User: What surface does this minibinder cover on its target, an SMI1/KNR4 family protein from Gammaproteobacteria?

Target: MPQGIRVFAKEFLVENYDCSEYLSKYEGGYYDNEACLQLLLPISEVAIDTKHQHLVIGHAGSDGIEFCYRIHKPGVWVFYPIEFEFQMVAANIGQLIEGWCNGTIKV

Starting binder: SREEAIEEVKAMAEDILENIENADYDEDDEEYYSQKFDVSMMLNLISALQNGAPVEDVREALAEIPDSPNARALREAYEDLLAALQ

In silico complex, binder last:
Amino acid sequence: MPQGIRVFAKEFLVENYDCSEYLSKYEGGYYDNEACLQLLLPISEVAIDTKHQHLVIGHAGSDGIEFCYRIHKPGVWVFYPIEFEFQMVAANIGQLIEGWCNGTIKV
Amino acid sequence: SREEAIEEVKAMAEDILENIENADYDEDDEEYYSQKFDVSMMLNLISALQNGAPVEDVREALAEIPDSPNARALREAYEDLLAALQ
Repeated sequence: MPQGIRVFAKEFLVENYDCSEYLSKYEGGYYDNEACLQLLLPISEVAIDTKHQHLVIGHAGSDGIEFCYRIHKPGVWVFYPIEFEFQMVAANIGQLIEGWCNGTIKV
Repeated sequence: SREEAIEEVKAMAEDILENIENADYDEDDEEYYSQKFDVSMMLNLISALQNGAPVEDVREALAEIPDSPNARALREAYEDLLAALQ
């Protein structure tokens, strides 16, 4: 059984998350060819985590660290599951991708 | 009809959400935002069902939403609807 809620209307997402850019420009996800990493998930693989209510849009590695949007908060965030902590890492997806690729954004 | 039954549950969800939004809560009240979010997710699932989401996927998602006294009648109506739609 998949964890979280994966059934949603796009209008619900834009009403609760700052995700319009993701839905309009990155619906198919984003693969970083240089790092061989699927940085952002396609919309078909995105889930809402019911415990912490964040929209999981990507994974930053092997330790369960997530890229996400937080409910009613601006920007792109990282969730650290061991620490149960959120950290804002970019104002938008474009800035996340640029910072990840040039090494200024790390998790 | 199927559409009419779904609209009935949708209207119930919208009424509950309106009542939550009209209640006298502080904007920083975590209970307010949690209740609002749970009902909003139930409304999201009704909308997804209207747009053709499989009944089993909706049922599984509904089971993930925490039980809430404010939404108990809605959950019961929703579960009855899903059983009827099979």

Reply: It covers a largely hydrophobic patch, mainly with its second helix. Binder F37 lies against target F12, I48, Q53 and I71, and binder M41 against target I5, F12 and I48. On either side, binder Y33 rests on target H72 and binder N44 hydrogen-bonds to the target backbone at V7 and A9. All structures and effects of substitutions here are computed, not measured.

User: Does F37→Q + E64→I leave the binder's affinity intact?

Reply: No, predicted affinity drops sharply, and no reliable pose emerges. Glutamine puts a polar amide where the ring met hydrophobic side chains, while E64, in helix 3, only grazed target P2, G4, I5 and T50. Losing the ring is a plausible cause, but this mutant cannot separate the two substitutions.

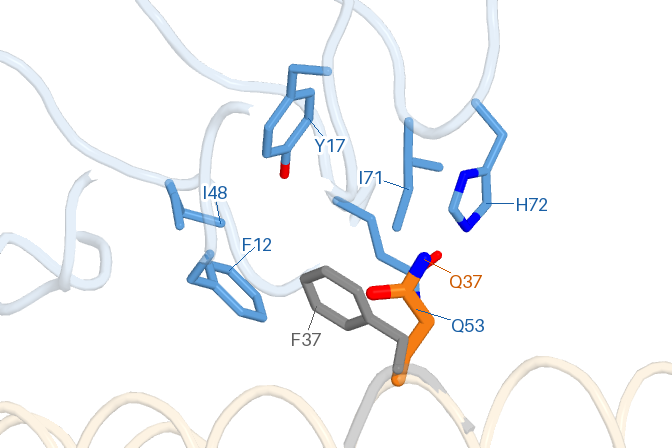
F37→Q laid onto the earlier pose, with the old side chain gray, the new one orange and target F12, Y17, I48, Q53, I71 and H72 blue. These views use one predicted model apiece and draw its polar contacts as dashes; the text follows the consensus of the predictions, so the two can differ.

User: Say whether A73→E + R75→M raises binding.

Reply: It does in the prediction, and this becomes the best design so far. Both positions are in helix 4 and have no consistent contact with the target before or after, so their contacts don't explain the gain.

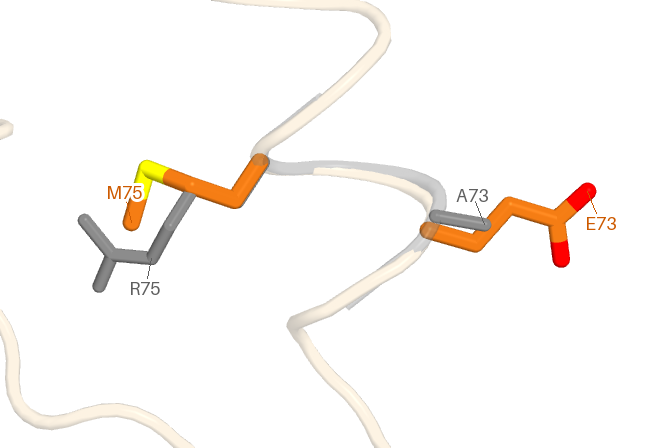
A73→E + R75→M, with the old binder laid onto the new pose and no target residue near enough to draw.

User: With that pair carried forward, does F37→L undermine what the design already does well?

Reply: Yes, it badly undermines predicted binding. F37 now nestles among target F12, N16, Y17, I48, Q53 and I71, whereas the leucine mutant cannot be placed with confidence. Hydrophobicity alone seems insufficient in this pocket.

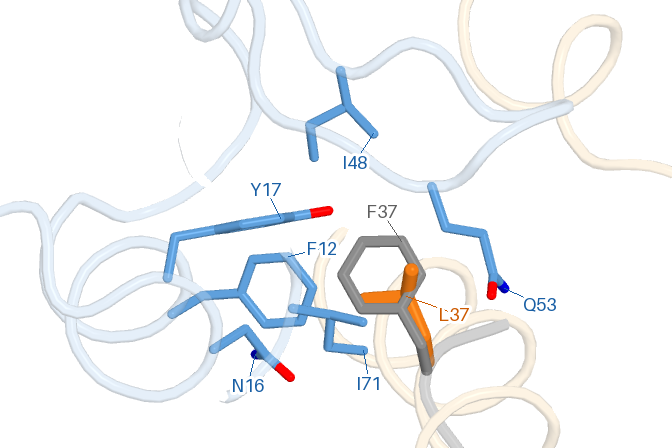
F37→L among target F12, N16, Y17, I48, Q53 and I71.

User: Would F37→M + N44→I be a stronger or a weaker candidate?

Reply: Much weaker, the prediction suggests, with no settled pose. Flexible methionine replaces the ring in the pocket, and isoleucine cannot supply N44's side-chain hydrogen bond to the backbone of target A9. Either loss could be responsible.

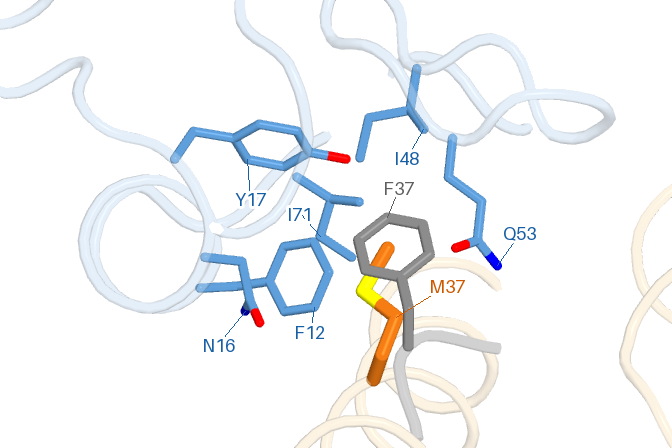
F37→M with target F12, N16, Y17, I48, Q53 and I71.

User: Is it true, as my colleague thinks, that Y33→N + M41→L binds more poorly than the best design so far?

Reply: Yes, it is predicted to bind far more poorly. Y33 lay against target H72, and M41 against target F8 and F12, but the mutant's placement is uncertain. Asparagine gives up an aromatic face and leucine adds a branch to a flexible position, though their separate costs are unknown.

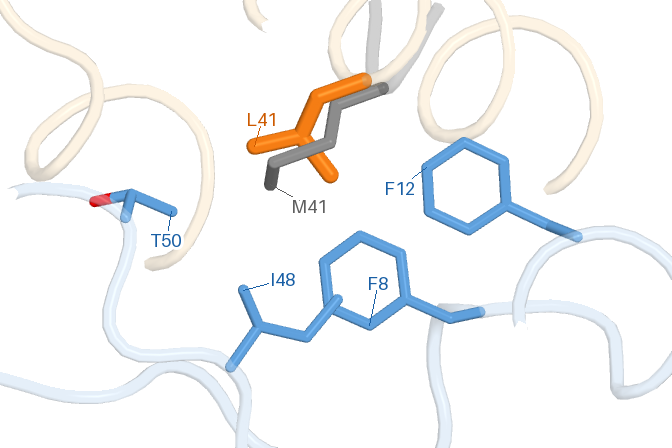
M41→L beside target F8, F12, I48 and T50.

User: What's the verdict on N44→S?

Reply: Unfavourable, with much weaker predicted binding and no dependable pose. N44 touches target F8 and F12 while bonding to the backbone of A9. Serine can form hydrogen bonds too, but is probably too short to do both jobs.

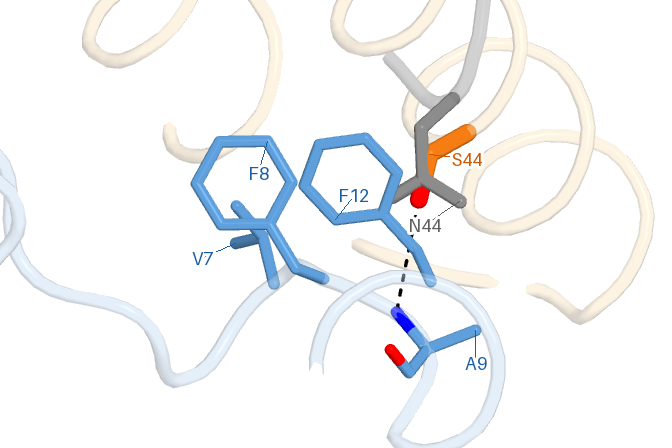
N44→S beside target V7, F8, A9 and F12.

User: Does K36→R leave affinity intact?

Reply: Yes, predicted affinity is about the same, and the substitution is not kept. Although position 36 is on helix 2, neither side chain steadily engages the target, which probably makes one positive residue as good as the other.

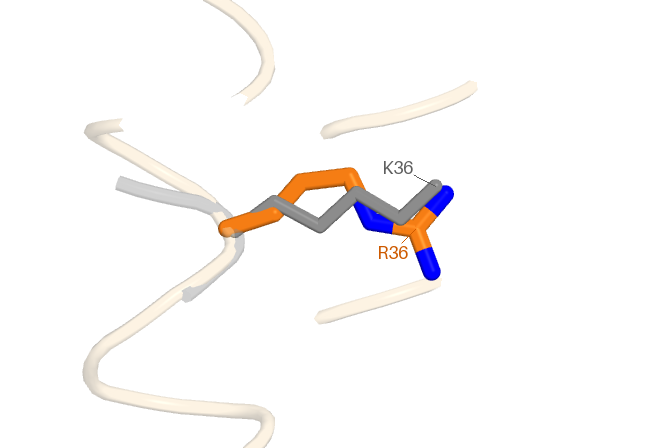
K36→R, with no target residue near enough to draw.

User: Say whether F37→V raises binding.

Reply: It doesn't; it greatly lowers predicted binding and leaves the pose unresolved. Valine is short and branches next to the backbone, so it likely cannot span the pocket from target F12 to I71 as the ring does.

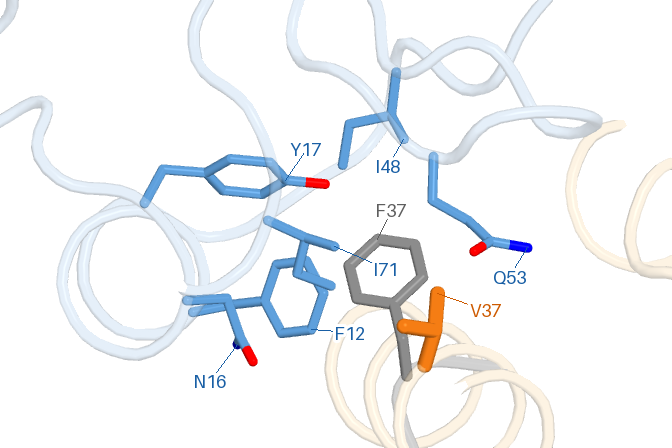
F37→V among target F12, N16, Y17, I48, Q53 and I71.

User: Does M41→I undermine the best design so far?

Reply: Yes, severely, according to the prediction, and no convincing complex forms. Methionine's unbranched chain can bend against the rings of target F8 and F12. Isoleucine is also hydrophobic but stiffer and shorter, so shape appears to matter.

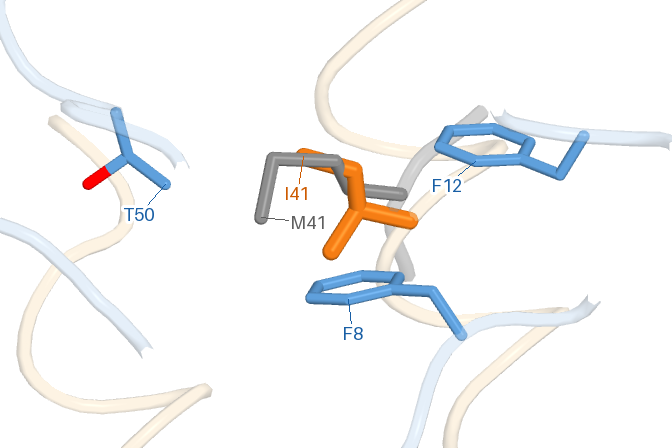
M41→I beside target F8, F12 and T50.

User: Would N44→H be a stronger or a weaker candidate?

Reply: Weaker, as modelled. Histidine retains the contacts with target F8 and F12 and the bond to the A9 backbone, and it adds packing on A9 and a bond to the V7 backbone. These contacts don't explain the decline, although keeping a backbone bond may be why it suffers less than serine.

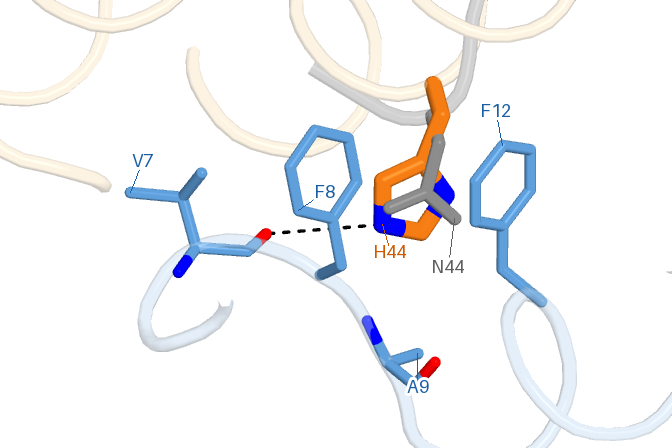
N44→H beside target V7, F8, A9 and F12.

User: My colleague thinks F37→Y binds more poorly than the best design so far. Is that true?

Reply: Yes, predicted binding is far poorer, with no trustworthy pose. Tyrosine keeps the ring and adds only a hydroxyl. The pocket around target F12, I48 and I71 may lack either room or a hydrogen-bond partner for it.

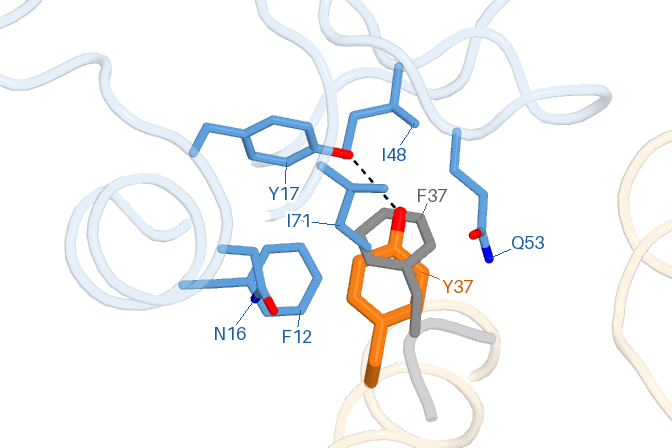
F37→Y among target F12, N16, Y17, I48, Q53 and I71.

User: What's the verdict on F37→I?

Reply: Unfavourable: computed binding is much weaker, and the binder finds no clear seat. Like leucine and valine, isoleucine lacks the flat aromatic surface that presumably suits target F12 and Y17.

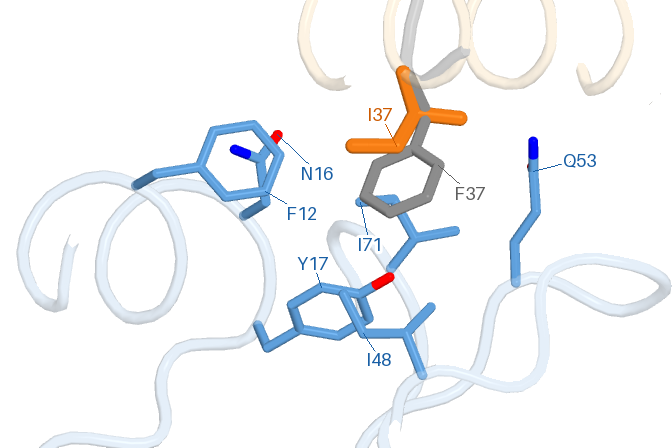
F37→I among target F12, N16, Y17, I48, Q53 and I71.

User: Does F37→I + E64→D leave affinity intact?

Reply: No, expected affinity falls steeply, again without a reliable pose. In the best design so far, E64 touches target M1 and makes a backbone hydrogen bond to target T50. Aspartate shortens it while keeping the charge, but F37→I is so damaging alone that aspartate's effect cannot be read.

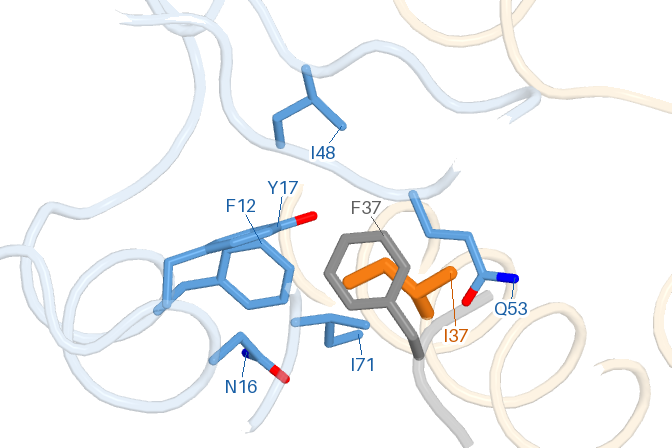
F37→I with target F12, N16, Y17, I48, Q53 and I71.

User: Say whether A48→R raises binding.

Reply: It doesn't; predicted binding is far lower and the pose is uncertain. A48, in helix 2, just brushes target V7. A long, charged arginine may crowd a hydrophobic edge where a methyl group fits easily.

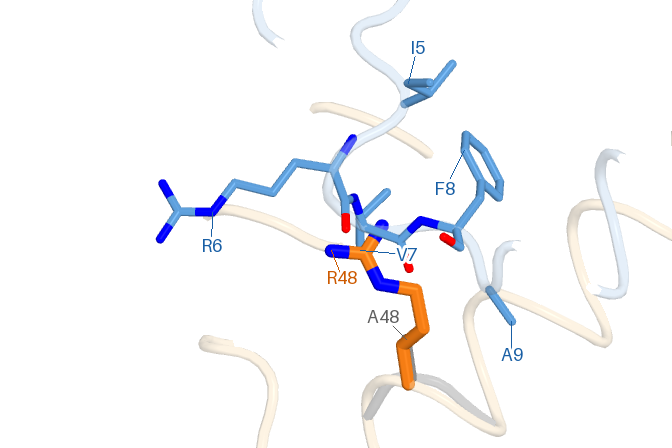
A48→R laid onto the earlier pose, near target I5, R6, V7, F8 and A9.

User: Does Y33→H undermine what the best design so far does well?

Reply: Yes, modelled binding suffers greatly. Tyrosine rested on target H72, whereas histidine only skims target Q53, and binder E30 also loses its salt bridge to target K73. The smaller, more polar ring may fail to hold this end of helix 2 against the target loop.

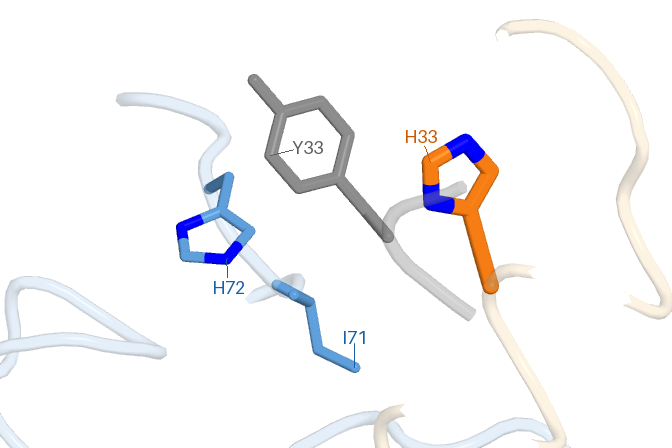
Y33→H near target I71 and H72.

User: Would E64→W be a stronger or a weaker candidate?

Reply: Far weaker, by the prediction, with no well-defined complex. Glutamate fitted alongside target M1 and T50, and tryptophan's large, rigid rings may be too bulky for that space.

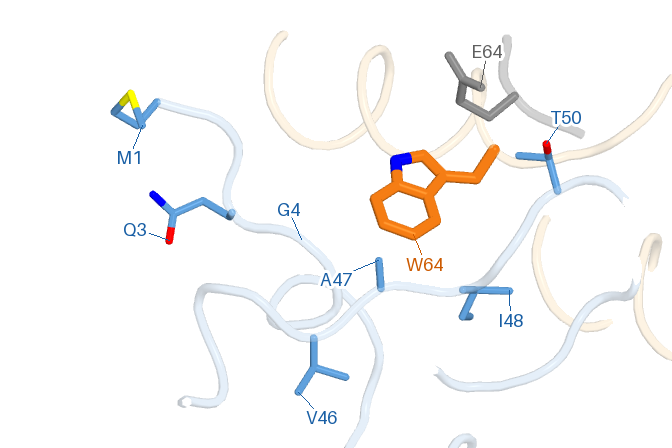
E64→W near target M1, Q3, G4, V46, A47, I48 and T50.

User: Does F37→S + E64→N bind more poorly than the best design so far, as my colleague thinks?

Reply: Yes, far more poorly in the prediction, and it cannot be positioned reliably. Serine would leave the pocket by target F12 and I71 mostly empty. That could account for the whole loss, so little can be said about asparagine near target T50.

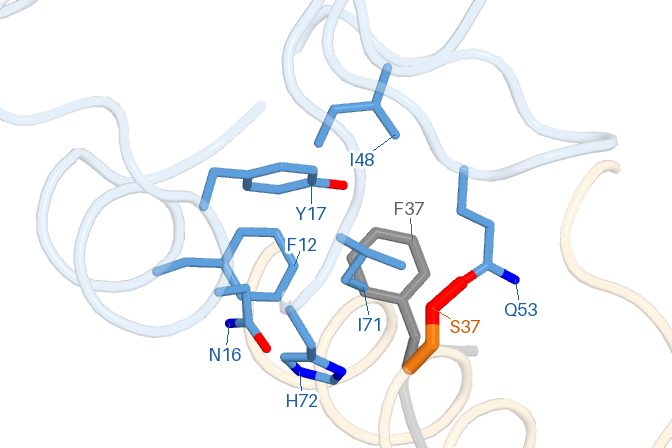
F37→S among target F12, N16, Y17, I48, Q53, I71 and H72.

User: What's the verdict on E64→Q?

Reply: Favourable: predicted binding improves, making this the best design so far. Glutamine keeps the contact with target M1 and the backbone bond to T50, and now also lies against Q3 and T50. Binder M41 gains contact with target I48. Removing the charge at nearly constant size may let the side chain settle closer, since an amide sheds water more easily than a carboxylate.

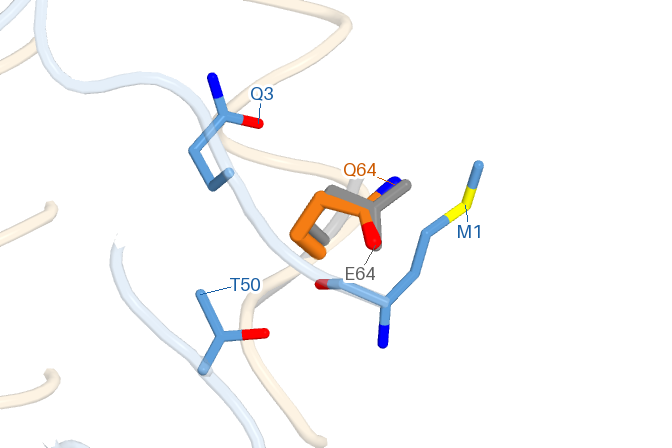
E64→Q beside target M1, Q3 and T50.

User: Starting from that mutant, does Q64→S leave affinity intact?

Reply: Predicted affinity actually increases, and serine is kept. It retains the backbone bond and packing with target T50 but gives up M1 and Q3, while binder E30 loses a salt bridge to target R70. Those losses don't explain a gain; perhaps a small, neutral side chain simply fits better against T50.

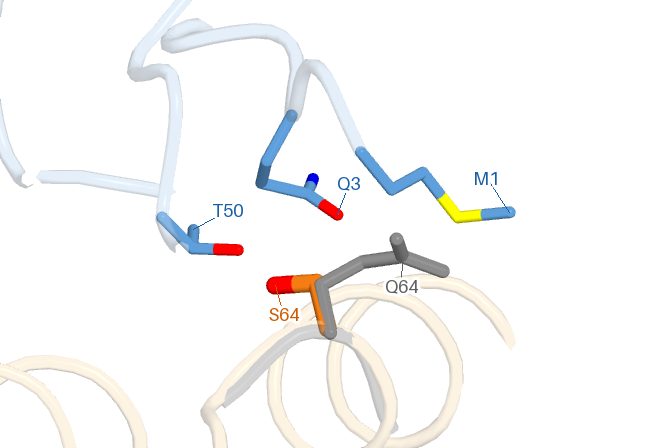
Q64→S beside target M1, Q3 and T50.

User: Which design is best overall?

Reply: The one carrying A73→E + R75→M + E64→S. It is predicted to bind far better than the start, with a confidently modelled interface.

Final binder: SREEAIEEVKAMAEDILENIENADYDEDDEEYYSQKFDVSMMLNLISALQNGAPVEDVREALASIPDSPNARELMEAYEDLLAALQ

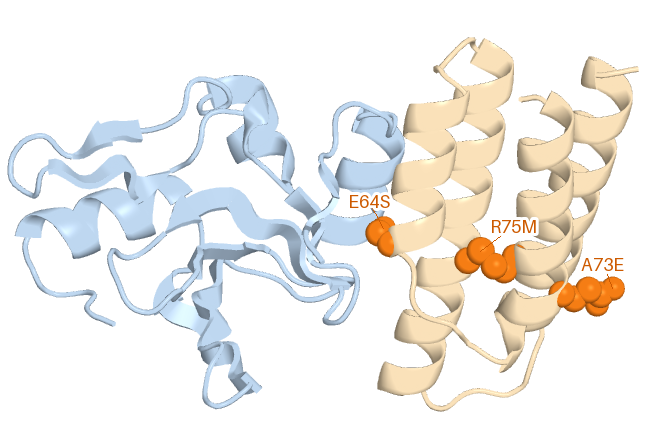
The final complex, with the target pale blue, the binder pale orange and side chains that differ from the start as orange spheres.

User: What does this target want from a binder?

Reply: The predictions favour a helix with closely fitted side chains. At its centre is phenylalanine at 37, in the pocket formed by target F12, N16, Y17, I48, Q53 and I71. Flexible methionine at 41 covers target F8, F12, I48 and T50, asparagine at 44 bonds to the backbone of target A9, and tyrosine at 33 both rests on and hydrogen-bonds to target H72. On helix 3, position 64 does best with an uncharged polar residue against target T50, especially serine.

In the final model, binder E30 also pairs with target K73, and binder S34 and D38 bond to target Q53, though no mutant alters those positions. Binder E73 and M75 help as a pair, for reasons that remain unclear.

The predictions argue against aliphatic residues or tyrosine at 37, isoleucine at 41, serine or histidine at 44, histidine at 33, arginine at 48 and tryptophan at 64. Along the contact face of helix 2, even a conservative substitution can be expected to cost a great deal of binding.